# Nanobody mutants against a FeoA-like protein

The target is a bacterial ferrous iron transporter FeoA-like domain-containing protein.

Target sequence: MPITDLTHMKSGESGIVTDLRGGHGMLRRLDALGIRYGARLTKVSGQFMRGPVIVRVGTMQVAIGFGMARHVFVEIERIRAPGIDK

Starting nanobody, numbered sequentially along the chain: EVQLVESGGGVVQPGGSLRLSCAASGFTISNYIMYWYRQAAGIERELIASIDPDGSADYVDSVKGRFTISRDNSENTMYLQMNSLRAEDTGLYYCAAVDGEELRRYGIGMLYWGQGTLVTVSS

The predicted pose of the binder on its target:
Amino acid sequence: MPITDLTHMKSGESGIVTDLRGGHGMLRRLDALGIRYGARLTKVSGQFMRGPVIVRVGTMQVAIGFGMARHVFVEIERIRAPGIDK
Amino acid sequence: EVQLVESGGGVVQPGGSLRLSCAASGFTISNYIMYWYRQAAGIERELIASIDPDGSADYVDSVKGRFTISRDNSENTMYLQMNSLRAEDTGLYYCAAVDGEELRRYGIGMLYWGQGTLVTVSS
């Protein structure tokens, strides 16, 4: 399965967090919202150039600034057709 | 409680116009980045437009020149003016919002969604 940062995930793709490349402040803010090693994230939509990346984690949807999103790495799960994952 | 409520959806012929509204309650939109998304049947939601607190707007190519996003902070409402509507514009239109100051300061913020308003473009 490919590994990519959140800015390069396709809309609707899900992945498992495999690496977080940032300082302790970034890691704490992400962890507070459930974004940690092993967490499952779904990219809700694409983004405008350097705009925030929108992901679902658990029951929450969060916007992650482009600079931070490019330091969150996931291993991509098998692609699902729209409407199959609720 | 934070709430976004879309309105203005309906049935319209190709070439027609609609104006969507997104009324916010439980917060003031002045520092928020606001978005419009749409979802056609069997397709995941797609981002179509955004507007920053300063009024700067972005659009996907398929709607540029036909759709205009705007905001009225005094009415706590965002709008989407949709002109020259096409059959492929049919779908459920959602507004969404994130606190732009929170995002700038912390790099991450909660995204709030409306319930959606249906737009049908049919001959």

All structures and outcomes here are computed predictions, and none has been measured.

## 1. Position 106

The mutation is Y to L at position 106, in the binder's CDR3, and it is predicted to improve binding. Like tyrosine, leucine lies against target R29 and forms a backbone hydrogen bond to it, so the aromatic ring seems dispensable. Elsewhere, binder W113 loses contact with target V44. These contacts do not explain the gain. L106 is carried forward.

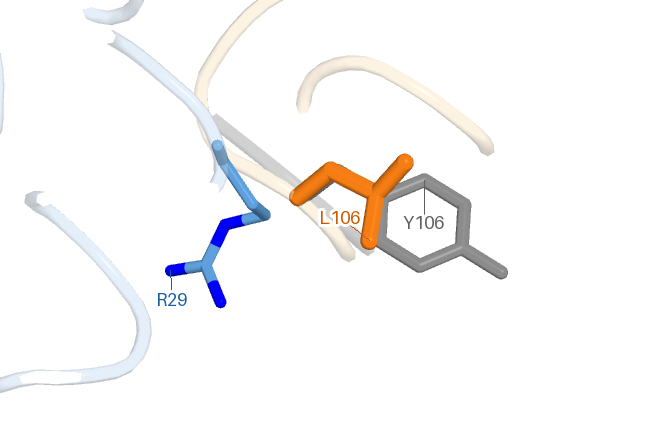
Y to L at position 106 beside target R29, with the old side chain in gray, the new one in orange and the target in blue. Here and below, any dashes link polar atoms that lie close in one sampled model; some don't hold up in repeat predictions, and the text doesn't count them.

## 2. Position 58

D to E at position 58, in CDR2, is expected to make little difference. Both side chains rest against target F48, and lengthening the acid adds no new interaction. The best design so far keeps D58.

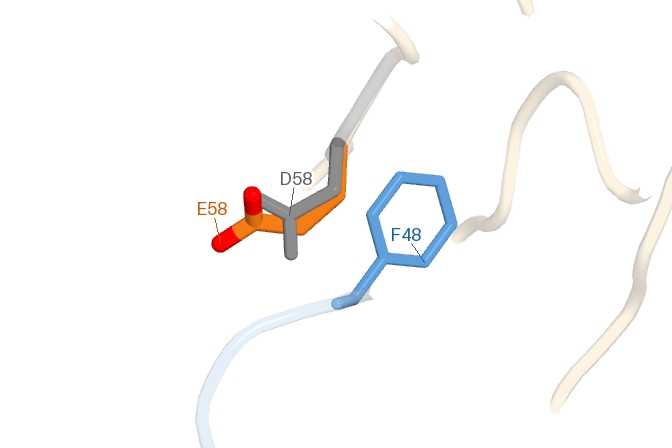
D to E at position 58, beside target F48.

## 3. Positions 108 and 111

This CDR3 mutant combines I to D at position 108 with L to T at position 111. It is predicted to impair binding severely and is dropped. Binder I108 sits among target R29, L30, L33, V62 and I64, a mostly hydrophobic patch. Aspartate forms a salt bridge with R29 but otherwise retains only L33.

Binder T111 keeps the contact with target I54 and the backbone hydrogen bond with Q61, trading packing against Q61 for a hydrogen bond to the A63 backbone. The new polar interactions probably cannot repay the lost packing, though neither mutation is isolated.

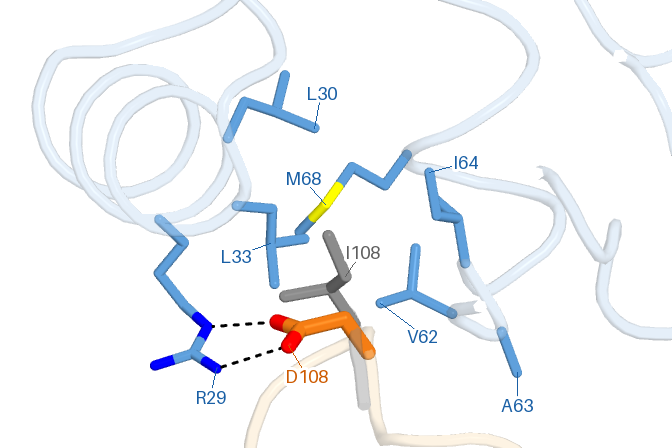
I to D at position 108, with target R29, L30, L33, V62, A63, I64 and M68.

## 4. Positions 50, 59 and 108

S to L at position 50 and Y to L at position 59, both in CDR2, accompany I to F at position 108. Together they are expected to hurt badly, and none is kept. Binder position 50 still meets target F48, while position 59 still only grazes it. Binder F108 lacks isoleucine's contact with target L30, and binder L111 loses both its packing and its backbone hydrogen bond with target Q61. A bulky ring at 108 may displace CDR3, but the CDR2 mutations could also contribute.

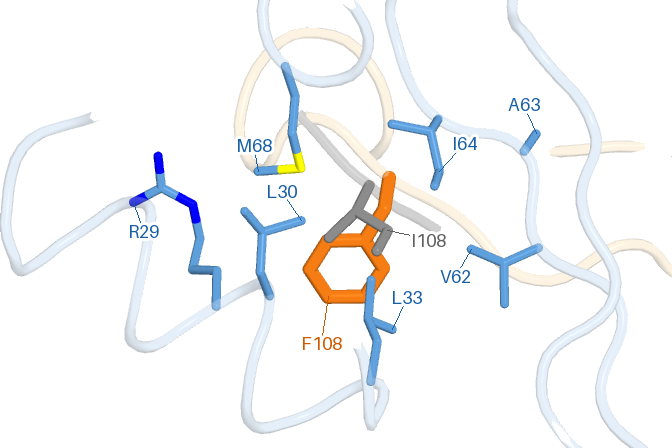
I to F at position 108, with target R29, L30, L33, V62, A63, I64 and M68.

## 5. Positions 106 and 111

With L to W at position 106 and L to N at position 111, binding is predicted to be greatly impaired. Tryptophan preserves the interactions with target R29. Asparagine stays against target I54 but gives up the packing and backbone hydrogen bond with Q61. Binder I108 also separates from target V62 and I64, and binder M110 from target M60. This suggests that CDR3 is loosening from the target strand it runs along. The mutant is set aside.

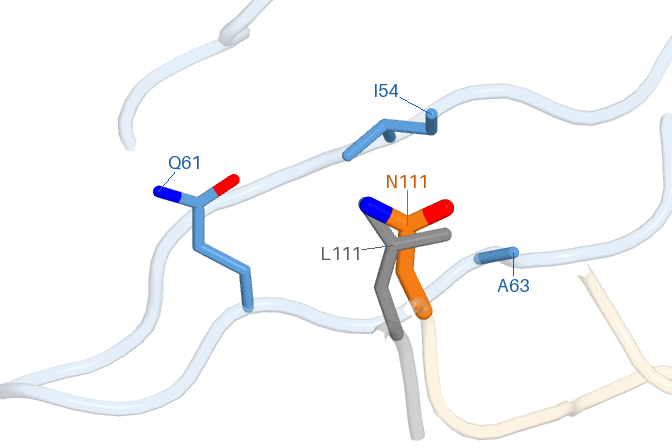
L to N at position 111, with target I54, Q61 and A63.

## 6. Positions 106 and 109

L to P at position 106 and G to V at position 109, both in CDR3, are expected to hurt severely. In the best design so far, these positions make backbone hydrogen bonds with target R29 and A63, respectively. The mutant cannot be placed reliably on the target, so its contacts are unknown. Proline's ring and valine's branching both restrict the backbone, and either might distort the loop. Neither is retained.

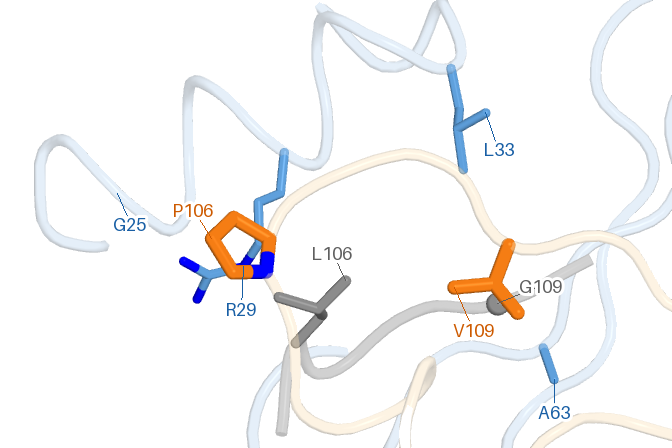
L to P at position 106 and G to V at position 109, laid onto the earlier design's pose beside target G25, R29, L33 and A63.

## 7. Positions 35, 59 and 111

The mutations are Y to M at position 35 in CDR1, Y to I at position 59 and L to N at position 111. They are predicted to impair binding and are discarded. Positions 35 and 59 remain at the fringe of the interface. Binder N111 still touches target I54 and hydrogen bonds to Q61, but no longer packs or pairs backbones with Q61.

Binder I108 exchanges target V62 for M68, while binder I33 and L47 gain target P52 and Q47, respectively. A polar residue at 111 is a plausible cause of the decline, though the other mutations may share in it.

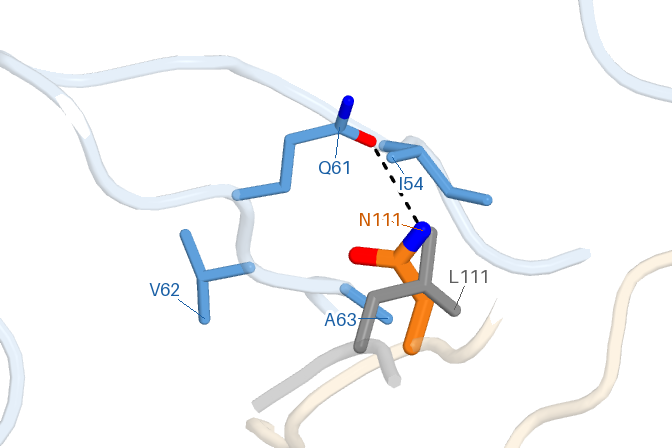
L to N at position 111, with target I54, Q61, V62 and A63.

## 8. Position 111

On its own, L to D at position 111 is expected to hurt a great deal. Leucine lies against target I54 and Q61 and pairs with the Q61 backbone, whereas the aspartate mutant has no trustworthy bound arrangement. The likely problem is the cost of burying a charge beside hydrophobic I54. Leucine stays.

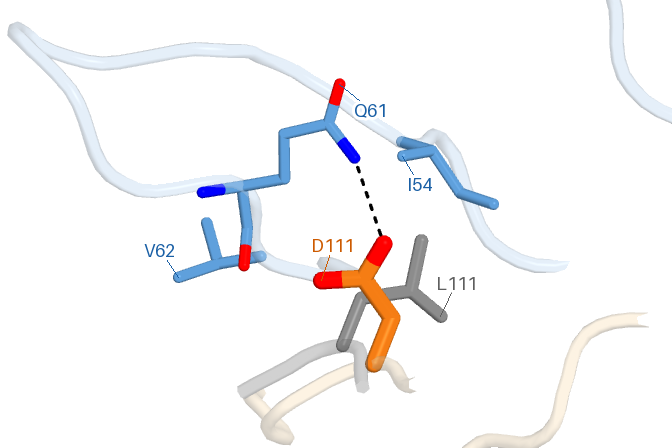
L to D at position 111, with target I54, Q61 and V62.

## 9. Positions 58 and 106

Combining D to N at position 58 with L to Y at position 106 leaves predicted binding about the same. Binder N58 maintains the contact with target F48, and the restored tyrosine engages target R29 as before. Leucine's earlier advantage does not show here. Asparagine might offset its removal, but the contacts give no reason why. The best design so far is unchanged.

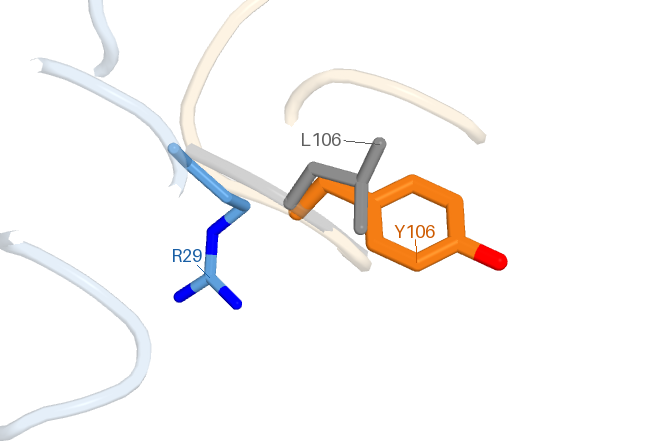
L to Y at position 106, beside target R29.

## 10. Position 107

G to M at position 107, in CDR3, is predicted to impair binding. The backbone hydrogen bond with target G65 survives, and the new side chain reaches target G65, G67 and M68. However, neighboring binder I108 loses target V62 and I64 as it gains M68. The added contacts appear to be worth less than the original seating of I108, and glycine is kept.

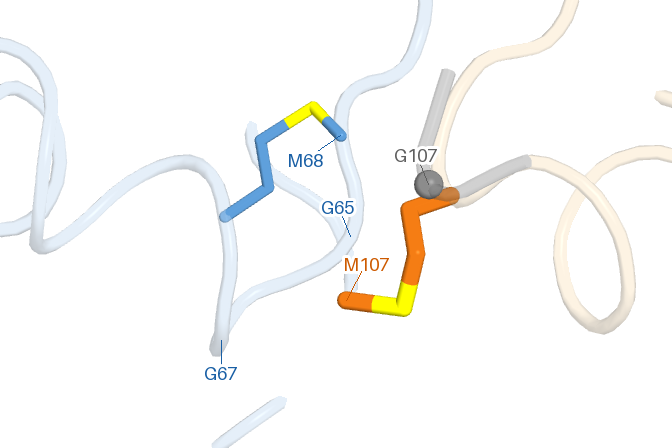
G to M at position 107, with target G65, G67 and M68.

## 11. Position 107

G to I at position 107 is expected to hurt severely. Isoleucine keeps the backbone bond with target G65 and touches M68, while binder E44 gains target G12. Once again, binder I108 comes away from target V62 and I64. A side chain at 107 seems to disturb its neighbor, and branching close to the backbone may be especially hard to accommodate. The mutation is dropped.

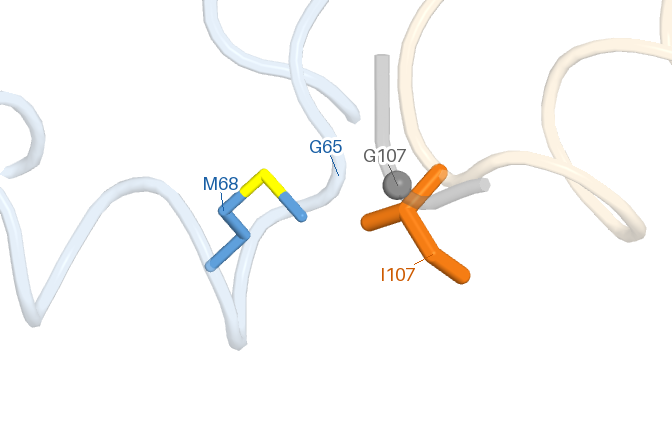
G to I at position 107, with target G65 and M68.

## 12. Positions 56, 58 and 111

This mutant has S to T at position 56 and D to E at position 58, both in CDR2, plus L to F at position 111. The combination is expected to help. Position 56 makes no lasting target contact in either form, and binder E58 remains against target F48.

Binder F111 preserves leucine's interactions with target I54 and Q61, including the backbone bond, and adds V62. The larger hydrophobic side chain is the likeliest contributor, since E58 alone was neutral, but it is not tested separately. All three mutations are carried forward.

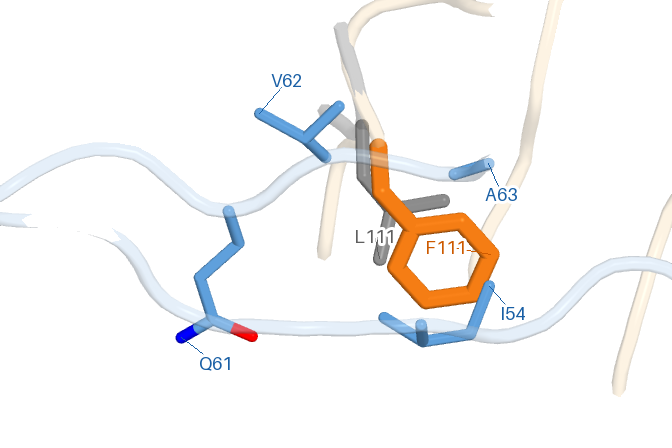
L to F at position 111, with target I54, Q61, V62 and A63.

## 13. Positions 102 and 109

In CDR3, E to R at position 102 and G to E at position 109 are together predicted to improve binding. Neither residue at 102 contacts the target consistently, and binder E109 makes the same backbone hydrogen bond with target A63 as glycine. Binder I108 gains target M68, while binder F111 loses its packing against target Q61. A shift in loop shape or charge distribution may be responsible, but the contacts do not settle it. Both mutations join the best design so far.

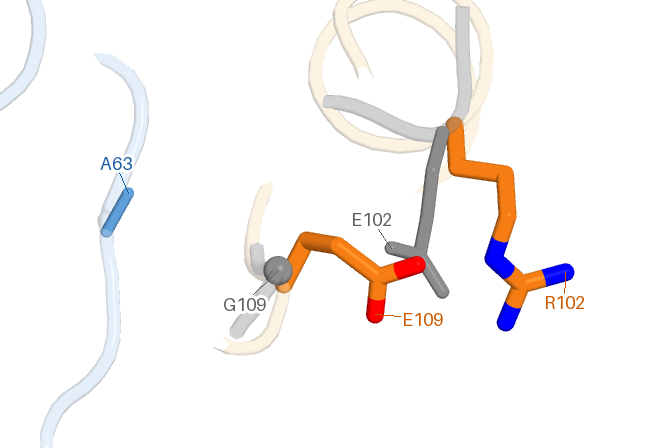
G to E at position 109 and E to R at position 102, with target A63.

## 14. Positions 103 and 111

L to I at position 103, in CDR3, comes with F to A at position 111, and the pair is predicted to impair binding sharply. Binder I103 holds target A63 and I64 but loses P52, which binder I33 now touches. Binder A111 retains target I54 and the backbone bond with Q61, yet no longer reaches V62 or A63. Both mutations thin the hydrophobic packing, which probably accounts for the result. Neither is kept.

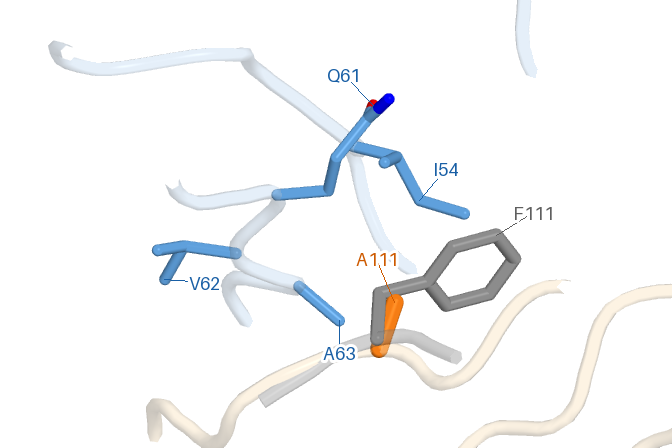
F to A at position 111, with target I54, Q61, V62 and A63.

## 15. Positions 35 and 50

Y to V at position 35 and S to I at position 50 are expected to hurt greatly. Valine loses tyrosine's faint contact with target P52, and isoleucine meets target F48 as serine does. Such small contact changes do not explain so large an effect. Crowding near F48 or altered packing within the nanobody is possible. The mutant is discarded.

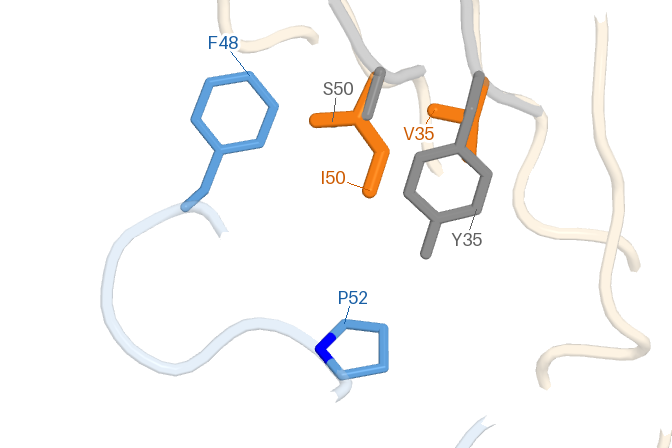
S to I at position 50 and Y to V at position 35, with target F48 and P52.

## 16. Positions 50 and 107

Pairing S to M at position 50 with G to Y at position 107 is predicted to impair binding. Binder M50 still lies against target F48, and binder Y107 keeps the backbone bond with target G65 while adding a contact with M68. The result fits the earlier preference for glycine at 107, although extra bulk at 50 may also matter. S50 and G107 remain.

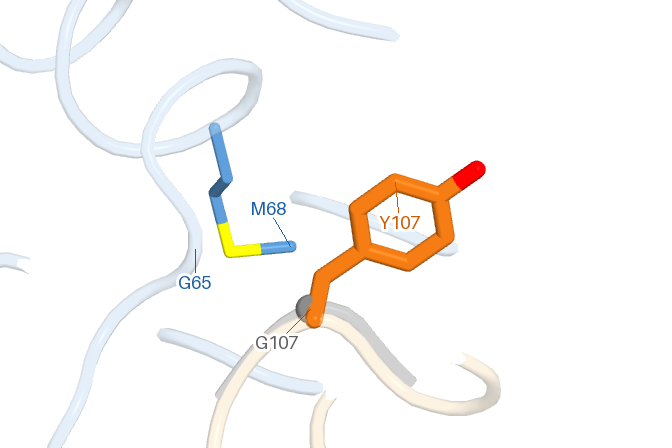
G to Y at position 107, with target G65 and M68.

## 17. Positions 58 and 111

E to D at position 58 together with F to I at position 111 is expected to hurt. Binder D58 keeps target F48. Binder I111 retains target I54, V62 and the Q61 backbone bond, but exchanges packing against A63 for Q61. Because the two acids at 58 behaved alike earlier, loss of the aromatic ring is the more likely cause. Neither mutation is adopted.

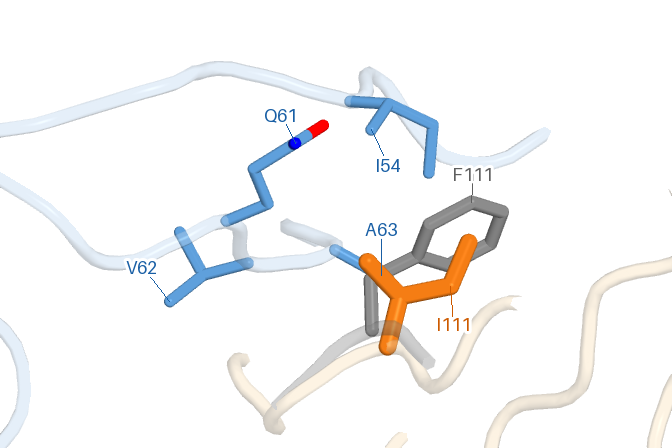
F to I at position 111, with target I54, Q61, V62 and A63.

## The final design and what the target favors

The best design overall is mutant 13, which has a confidently modelled interface and is predicted to bind far better than the starting nanobody. It differs from the start by T56, E58, R102, L106, E109 and F111.

Final sequence: EVQLVESGGGVVQPGGSLRLSCAASGFTISNYIMYWYRQAAGIERELIASIDPDGTAEYVDSVKGRFTISRDNSENTMYLQMNSLRAEDTGLYYCAAVDGERLRRLGIEMFYWGQGTLVTVSS

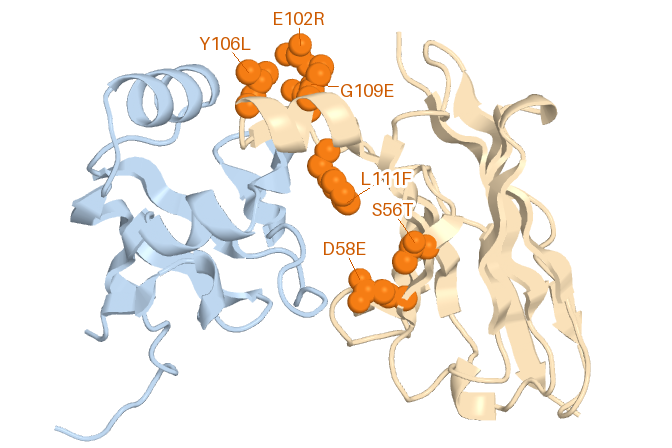
The final complex, with the target in pale blue, the binder in pale orange and the side chains that differ from the start as orange spheres.

The predictions favor a CDR3 that pairs with the target backbone, with binder positions 107, 109 and 111 hydrogen bonded to target G65, A63 and Q61. Hydrophobic side chains flank this pairing. Isoleucine at 108 suits the patch around target L30, L33, V62 and I64, and a large nonpolar residue at 111, preferably phenylalanine, covers target I54, V62 and A63. Binder L103 adds packing around target P52, and binder L106 lies against target R29. Outside CDR3, binder L47, S50, E58 and V60 surround target F48, with position 58 tolerating either acid.

The predictions disfavor polar or charged residues at 111 and bulky replacements for glycine at 107. Aspartate or phenylalanine at 108, alanine at 111, larger hydrophobic residues at 50, replacements for Y35, and proline at 106 with valine at 109 also look best avoided, though these appear only in combined mutants. Extra contacts are not expected to help when they come at the expense of the packing and backbone pairing of CDR3.